Fitting a nanobody to a methyltransferase surface

Exposed tryptophans, charged side chains and open stretches of loop backbone each ask something different of a binding partner. A site that mixes them poses a chemical problem: how to cover the greasy parts without stripping water from polar groups that get nothing in return. The site considered here belongs to methylated-DNA--[protein]-cysteine S-methyltransferase from an uncultured Mobiluncus species, and the binder is a 118-residue nanobody.

Target sequence: MPQRREYWDSRPLSTPLGWMYLAASEQGLTRCVLDENPTKTHAPGDSLHTNSAHQAPELNGRIATECPIPGMPTAARNLCNLTRSQLEEYFAGTRRSFRIPLDLSGSEFRRRIWQTCAAISYGHTRTYSQLAVEAGSPGAARAVGQAMHSNPVVIIVPCHRVVAARGLGGYGPGIEIKQWLLDWERQHGR

Starting nanobody: EVQLLESGGGEVQPGGSLRLSCAASGFTIYFYRMHWYRQAPGKQREWVSTISVFGRTSYAESVKGRFTISRDNAKNTLYLQMSSLRAEDTAVYYCARSEGVRRPPDVWGQGTLVTVKP

All the structures and binding effects here come from computation, not experiment. Residues are numbered sequentially along each chain, without an antibody numbering scheme.

At the start, the nanobody's first binding loop, CDR1, lies against the target helix carrying W180 and W184. CDR2 reaches target P16, L17, E176 and I177, while CDR3 follows the target loops around S14 and G45. Each variant changes the working design, meaning the best nanobody so far, and is compared with it.

In CDR3, R103 hydrogen-bonds to the backbone of target S14 and forms a salt bridge with target E88, while P104 grazes target P44 and G45. Would R103P and P104D be worth keeping?

Prediction: Not especially; binding barely changes. The nanobody shifts, P103 only brushes target P44, and D104 finds no steady partner. New contacts, including a hydrogen bond from binder R33 to target S14, may offset the losses. The working design stays as it is.

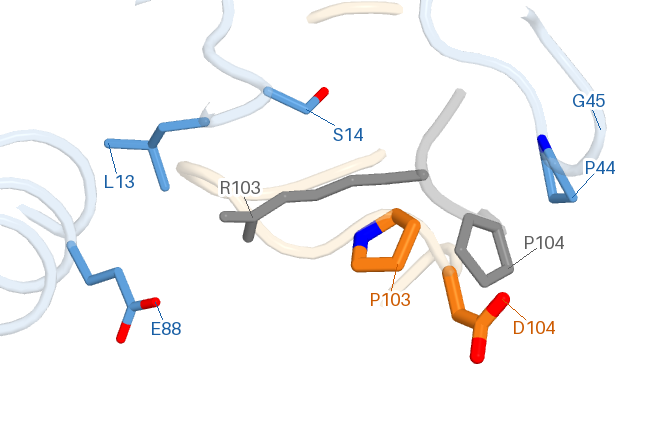
R103P and P104D near target S14, P44 and E88, with old side chains gray, new ones orange and target residues blue. Only one of the repeated predictions is pictured each time, with dashes for its possible hydrogen bonds; the description keeps to bonds found in a majority of the models.

F54 in CDR2 rests against target L17, E176 and I177. V101 in CDR3 meets target S14, G18 and W19, and its backbone bonds to target S14 and T15. Do F54W and V101W hurt or help?

Prediction: They hurt badly. The model cannot place the nanobody reliably. Tryptophan may be too bulky at either position or both.

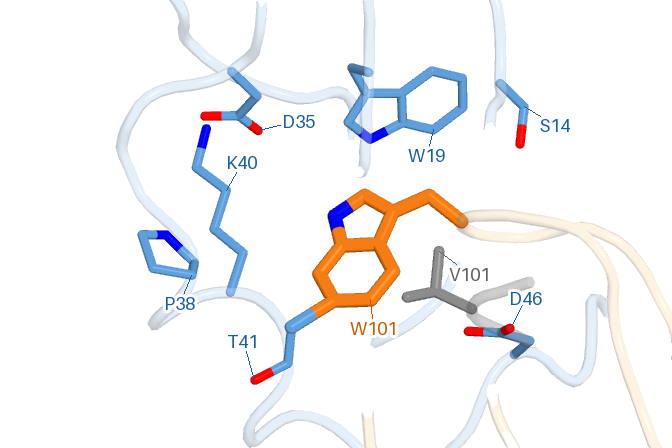
V101W among target S14, W19, P38 and T41.

Y32 in CDR1 leans on target W184, and S58 in CDR2 just reaches target T41. Do Y32F and S58M reduce affinity?

Prediction: Yes, they reduce it. F32 still meets target W184, while M58 has no lasting contact. These small differences do not clearly explain the decline.

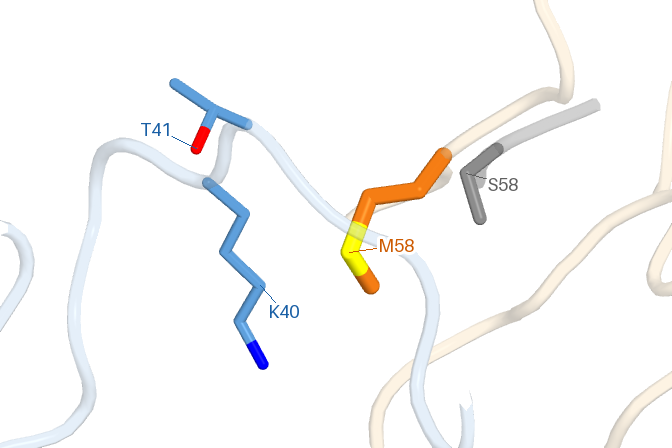
S58M beside target K40 and T41.

In CDR2, S52 has no steady partner, and V53 sits against target P16 and W180. Would S52N and V53P be worth adopting?

Prediction: Yes, binding improves, and both join the working design. N52 lightly touches target P38 and T39, P53 keeps the contact with target W180, and the backbone of binder F31 gains a hydrogen bond to that tryptophan. Proline may steady the loop in a useful shape, though neither change is tested alone.

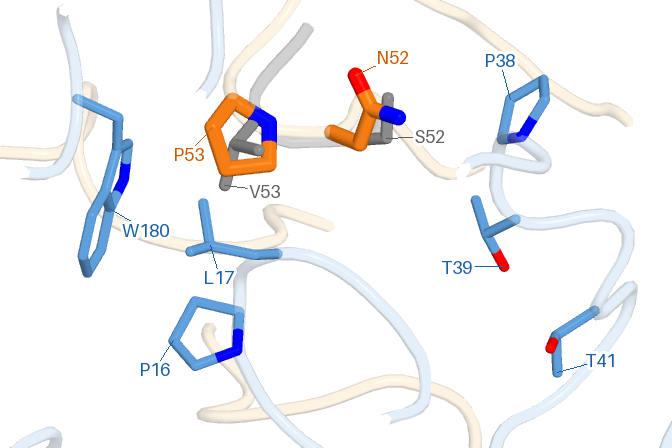
S52N and V53P near target P16, P38, T39 and W180.

F31 in CDR1 contacts target W180, D183, W184 and Q187, while R103 still engages target S14 and E88. Do F31A and R103H hurt or help?

Prediction: They hurt greatly, leaving no dependable bound arrangement. Alanine removes a broad ring from the helix surface, and histidine is shorter than arginine and usually neutral, so either could contribute.

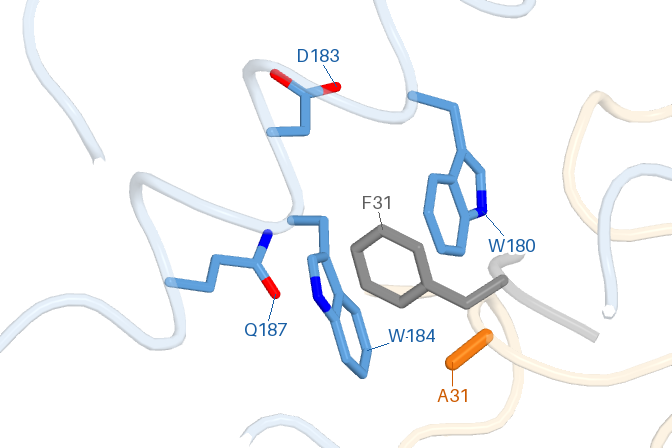
F31A facing target W180, D183, W184 and Q187.

R102 in CDR3 lies along target W19, D46, S47 and L48, hydrogen-bonding to the backbone there. Its neighbor R103 holds the salt bridge to target E88. Do R102G and R103V reduce affinity?

Prediction: No, they raise it, and both are carried forward. The nanobody shifts, G102 and V103 only skim target W19 and S14 respectively, and binder Y37 leaves target P44. The contacts do not explain the gain. Perhaps immobilizing and dehydrating the arginines costs more than their bonds repay.

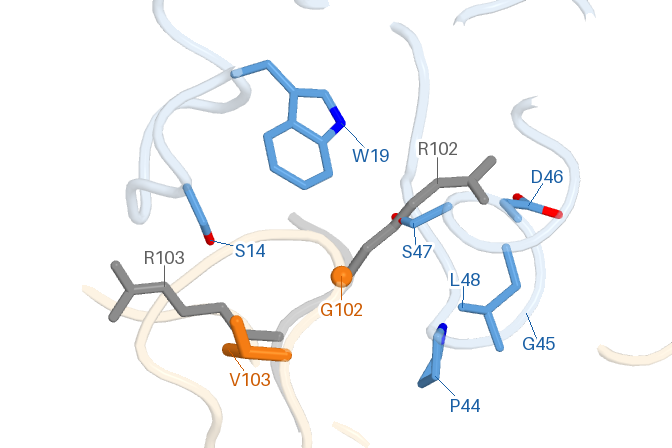
R102G and R103V near target S14, W19, D46 and S47.

V101 still nestles against target S14, G18 and W19 and pairs its backbone with target T15, while V103 grazes target S14. Would V101S and V103P be worth keeping?

Prediction: No, binding declines sharply. S101 keeps the backbone bond to target S14 and the contact with W19, but loses T15 and G18. P103 makes only glancing contacts, and binder G102 gains a bond to target S14. Serine may be too small and polar here, or proline may distort the loop.

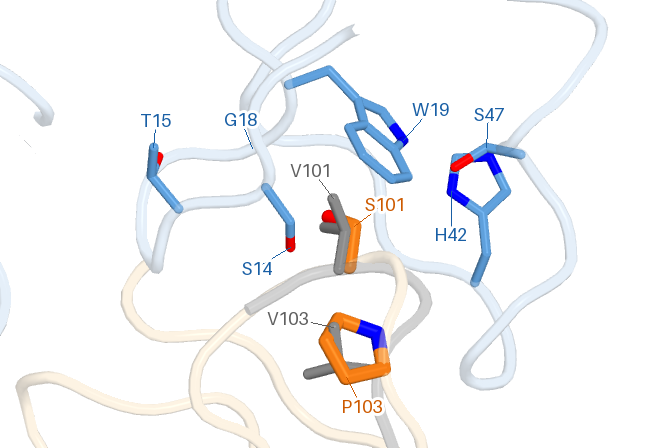
V101S and V103P beside target S14, T15, G18 and W19.

Y30 in CDR1 lies against target W180 and D183 and hydrogen-bonds to the aspartate. Does Y30L hurt or help?

Prediction: It hurts severely, and no trustworthy placement emerges. Leucine is hydrophobic but has neither a flat ring nor a hydroxyl, which suggests that this spot needs one or both.

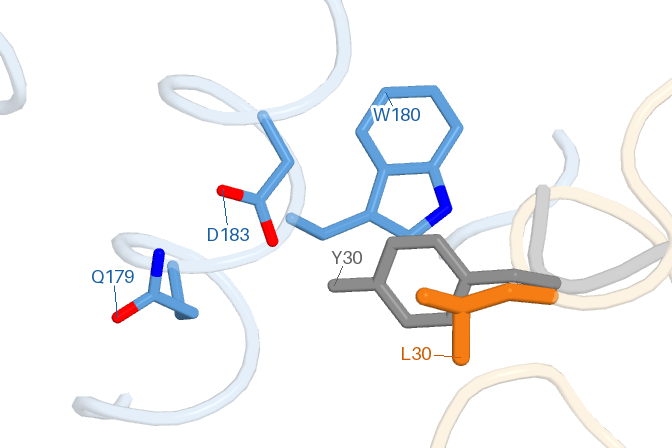
Y30L next to target Q179, W180 and D183.

S58 and V103 make only faint contact with target T41 and S14, respectively. Do S58L and V103Q reduce affinity?

Prediction: No, they leave it about as it is, and neither is kept. In a shifted pose, L58 meets target T41 and H42, and Q103 meets target S14. Binder H35 and Y37 settle against target P44, and binder N52 bonds to the backbone of target T39. Added contact at these positions apparently brings little net benefit.

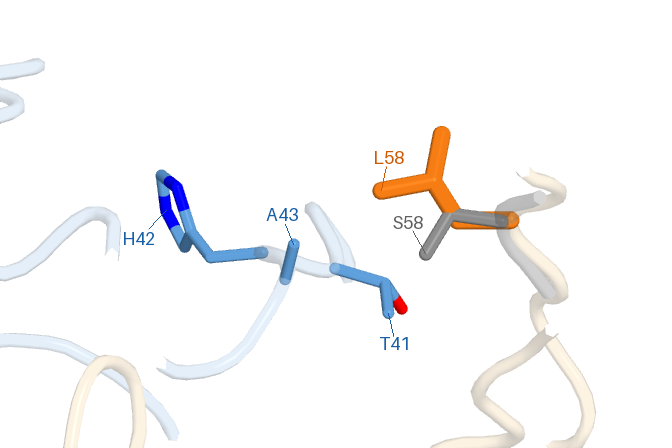
S58L alongside target T41, H42 and A43.

G100 in CDR3 passes lightly over target S14, T15 and P16. Would G100S be worth adopting?

Prediction: No, binding declines. Serine presses against target S14 and T15, but the nanobody moves and binder F31 loses its backbone bond to target W180. Even a small side chain here may lever CDR1 out of position.

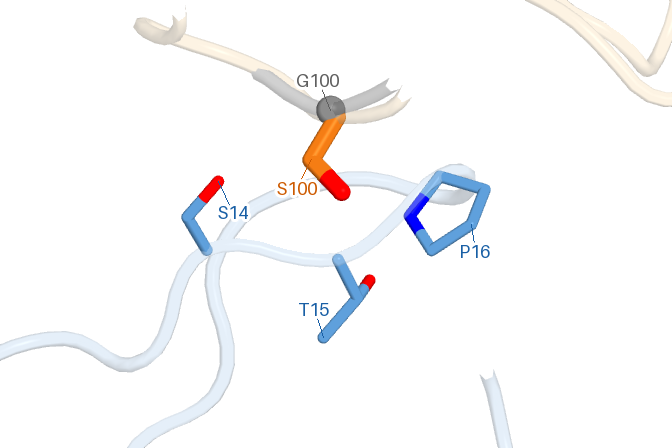
G100S near target S14, T15 and P16, with the old binder laid onto the new pose.

R33 in CDR1 makes slight contact with target P16 and T41. Does R33Y hurt or help?

Prediction: It helps, and Y33 enters the working design. Its ring rests on target P16, whose nonpolar surface probably suits it better than a charged group. Binder H35 gains contact with target P44, and binder N52 engages target T41 and the T39 backbone, although binder P53 leaves target W180.

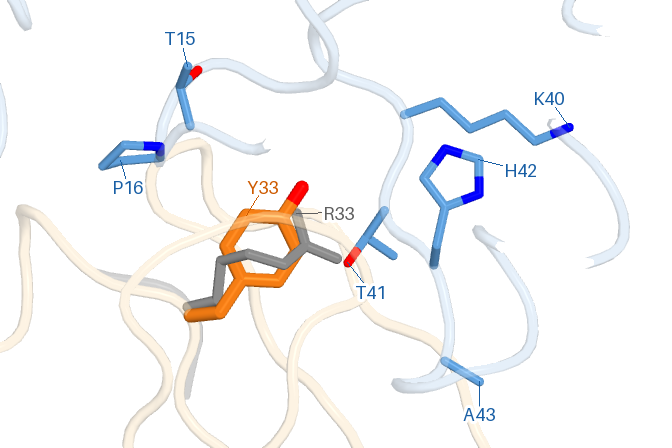
R33Y near target T15, P16, T41 and H42.

H35 in CDR1 now sits against target P44, and F54 spans target L17, T39, E176, I177 and W180. Do H35P and F54L reduce affinity?

Prediction: Yes, they reduce it. P35 scarcely reaches target P44, and L54 retains only target E176 and I177. Hydrogen bonds from binder T28, F31 and N52 to target Q187, W180 and T39 also disappear. A poorer fit at either position could loosen the wider interface.

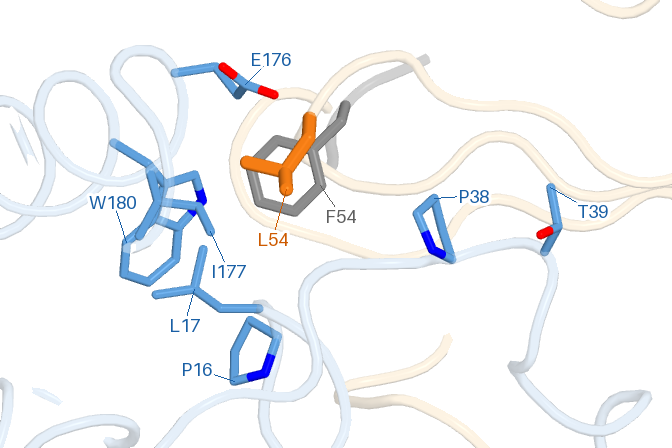
F54L among target L17, T39, E176, I177 and W180.

F31 covers the target helix from W180 to Q187, and Y33 covers target P16. Would F31L and Y33R be worth keeping?

Prediction: No, binding falls steeply, and the complex cannot be modelled with confidence. Restoring arginine undoes a favorable change, and leucine may cover the target tryptophans less well than phenylalanine, though its share is not isolated.

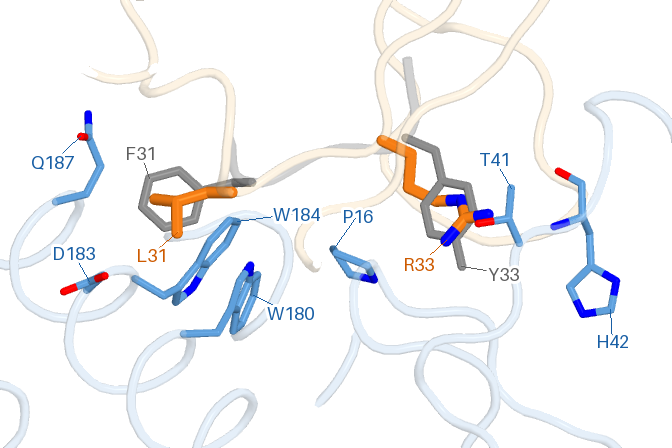
F31L and Y33R near target P16, W180, W184 and Q187.

The F54 ring bridges target loop residues L17 and T39 and target helix residues E176, I177 and W180. Does F54G hurt or help?

Prediction: It hurts a great deal. Glycine manages only a glancing touch on target E176, and binder T28, F31 and N52 again lose their hydrogen bonds. The ring likely fills the space between loops and helix and helps keep the nanobody seated.

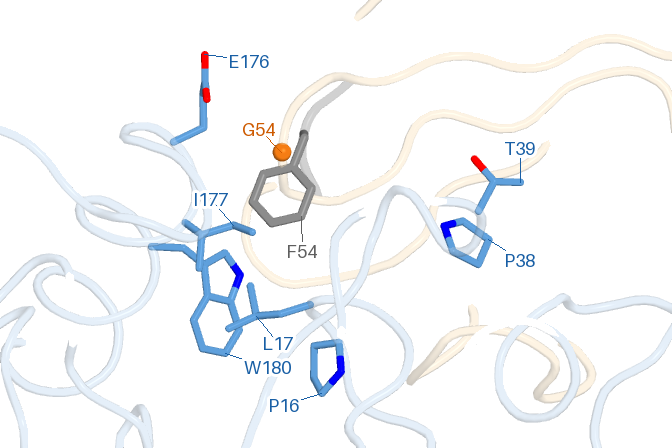
F54G among target L17, T39, E176, I177 and W180.

N52 bonds to the backbone of target T39 and touches target T41. V101 contacts target S14, T15, G18, W19 and now H42. Do N52T and V101S reduce affinity?

Prediction: Yes, by a wide margin. T52 has no stable contact, S101 holds only target S14 and W19, and binder R56 loses target T41. Threonine may lack asparagine's reach, and serine valine's nonpolar bulk, but their effects cannot be separated.

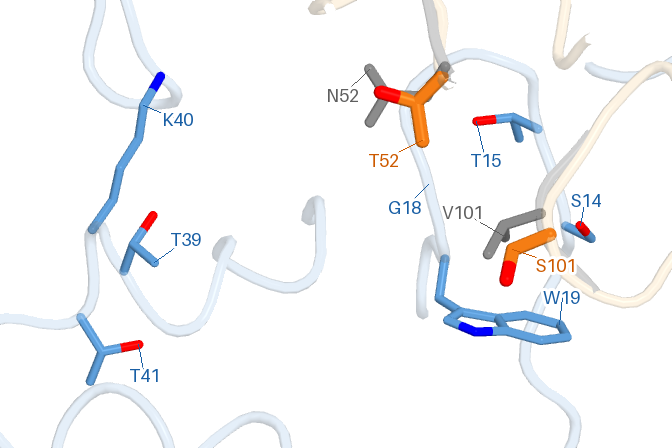
N52T and V101S near target S14, W19, T39 and T41.

Y32 now only brushes target W184, while V101 remains tucked against target G18, W19 and H42. Would Y32N and V101L be worth adopting?

Prediction: No, binding declines drastically, with no reliable pose to inspect. Leucine may be too long for the space valine occupies, or the Y32 ring may help shape CDR1.

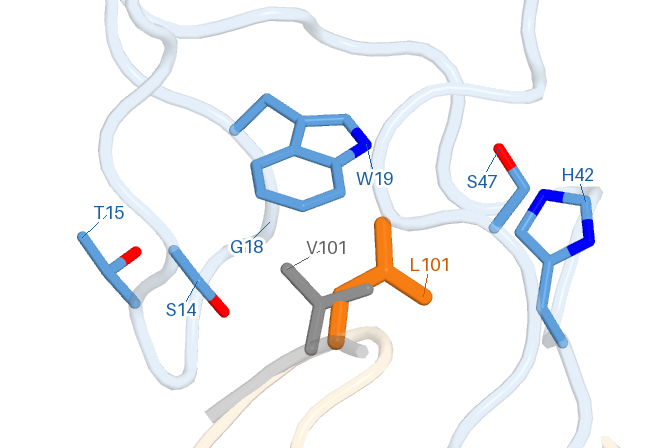
V101L beside target S14, G18, W19 and H42.

Y33 lays its ring on target P16. Does Y33L hurt or help?

Prediction: Neither, so tyrosine stays. Leucine also covers target P16, suggesting that nonpolar surface matters more here than aromaticity. Binder Y37 and P105 pick up target P44 and binder P53 regains target W180, while binder R56 loses target T41.

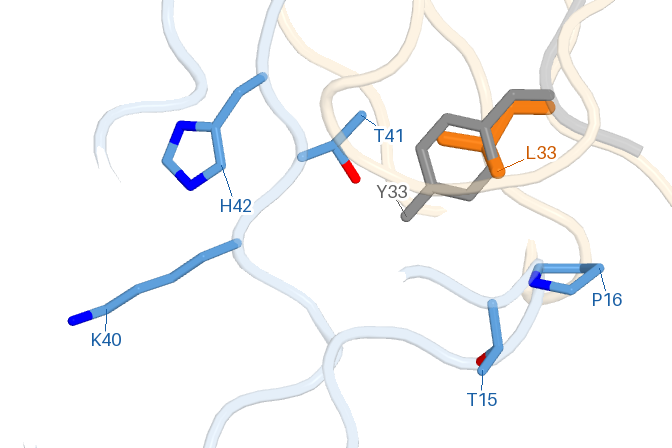
Y33L near target T15, P16 and T41.

In CDR2, T50 skims target T41, H42 and P44, while R56 lies along target T39 and T41 and forms a salt bridge with target E176. Do T50K and R56H reduce affinity?

Prediction: Yes, they reduce it. K50 gains a hydrogen bond to the backbone of target H42, but H56 keeps only target T39. Losing the salt bridge, or confining a lysine at the interface, may outweigh the new bond.

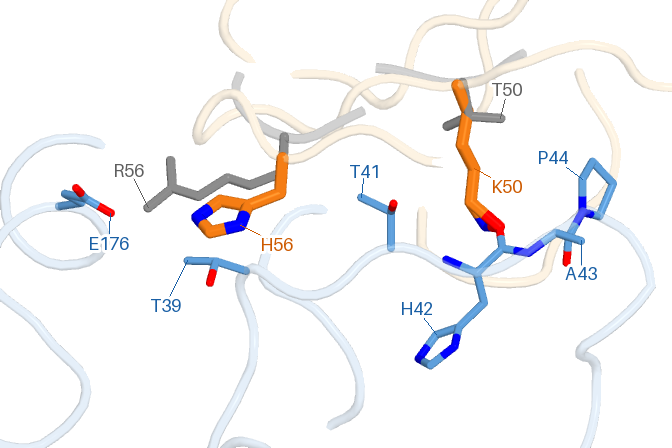
T50K and R56H near target T39, T41, H42 and E176.

The best design overall carries R33Y, S52N, V53P, R102G and R103V. It is predicted to bind far better than the start, with a confidently modelled interface.

Final nanobody: EVQLLESGGGEVQPGGSLRLSCAASGFTIYFYYMHWYRQAPGKQREWVSTINPFGRTSYAESVKGRFTISRDNAKNTLYLQMSSLRAEDTAVYYCARSEGVGVPPDVWGQGTLVTVKP

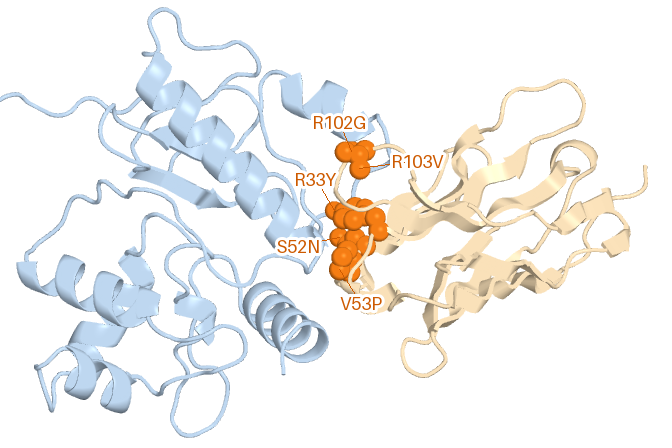
The whole final complex, with the target pale blue, the binder pale orange and side chains that differ from the start as orange spheres.

The predictions favor a binder that brings aromatic rings to the target's tryptophan-bearing helix: Y30 with its hydrogen bond to target D183, F31 across target W180 and W184, and F54 between helix and loops. Single changes support Y30 and F54, while the case for F31 rests on paired ones. Against the target loop from S14 to W19, they favor glycine at binder position 100, a compact valine at 101, and tyrosine or leucine at 33. Every variant replacing V101 fares far worse, though each carries a second change.

Around this core, the favored design places N52 by the backbone of target T39, with proline next to it, and R56 by target E176. Glycine and valine at binder positions 102 and 103 are preferred to a pair of arginines. The changes to avoid are stripping away the core rings, resizing V101 and crowding position 100, and extra contacts alone are no reason to expect tighter binding.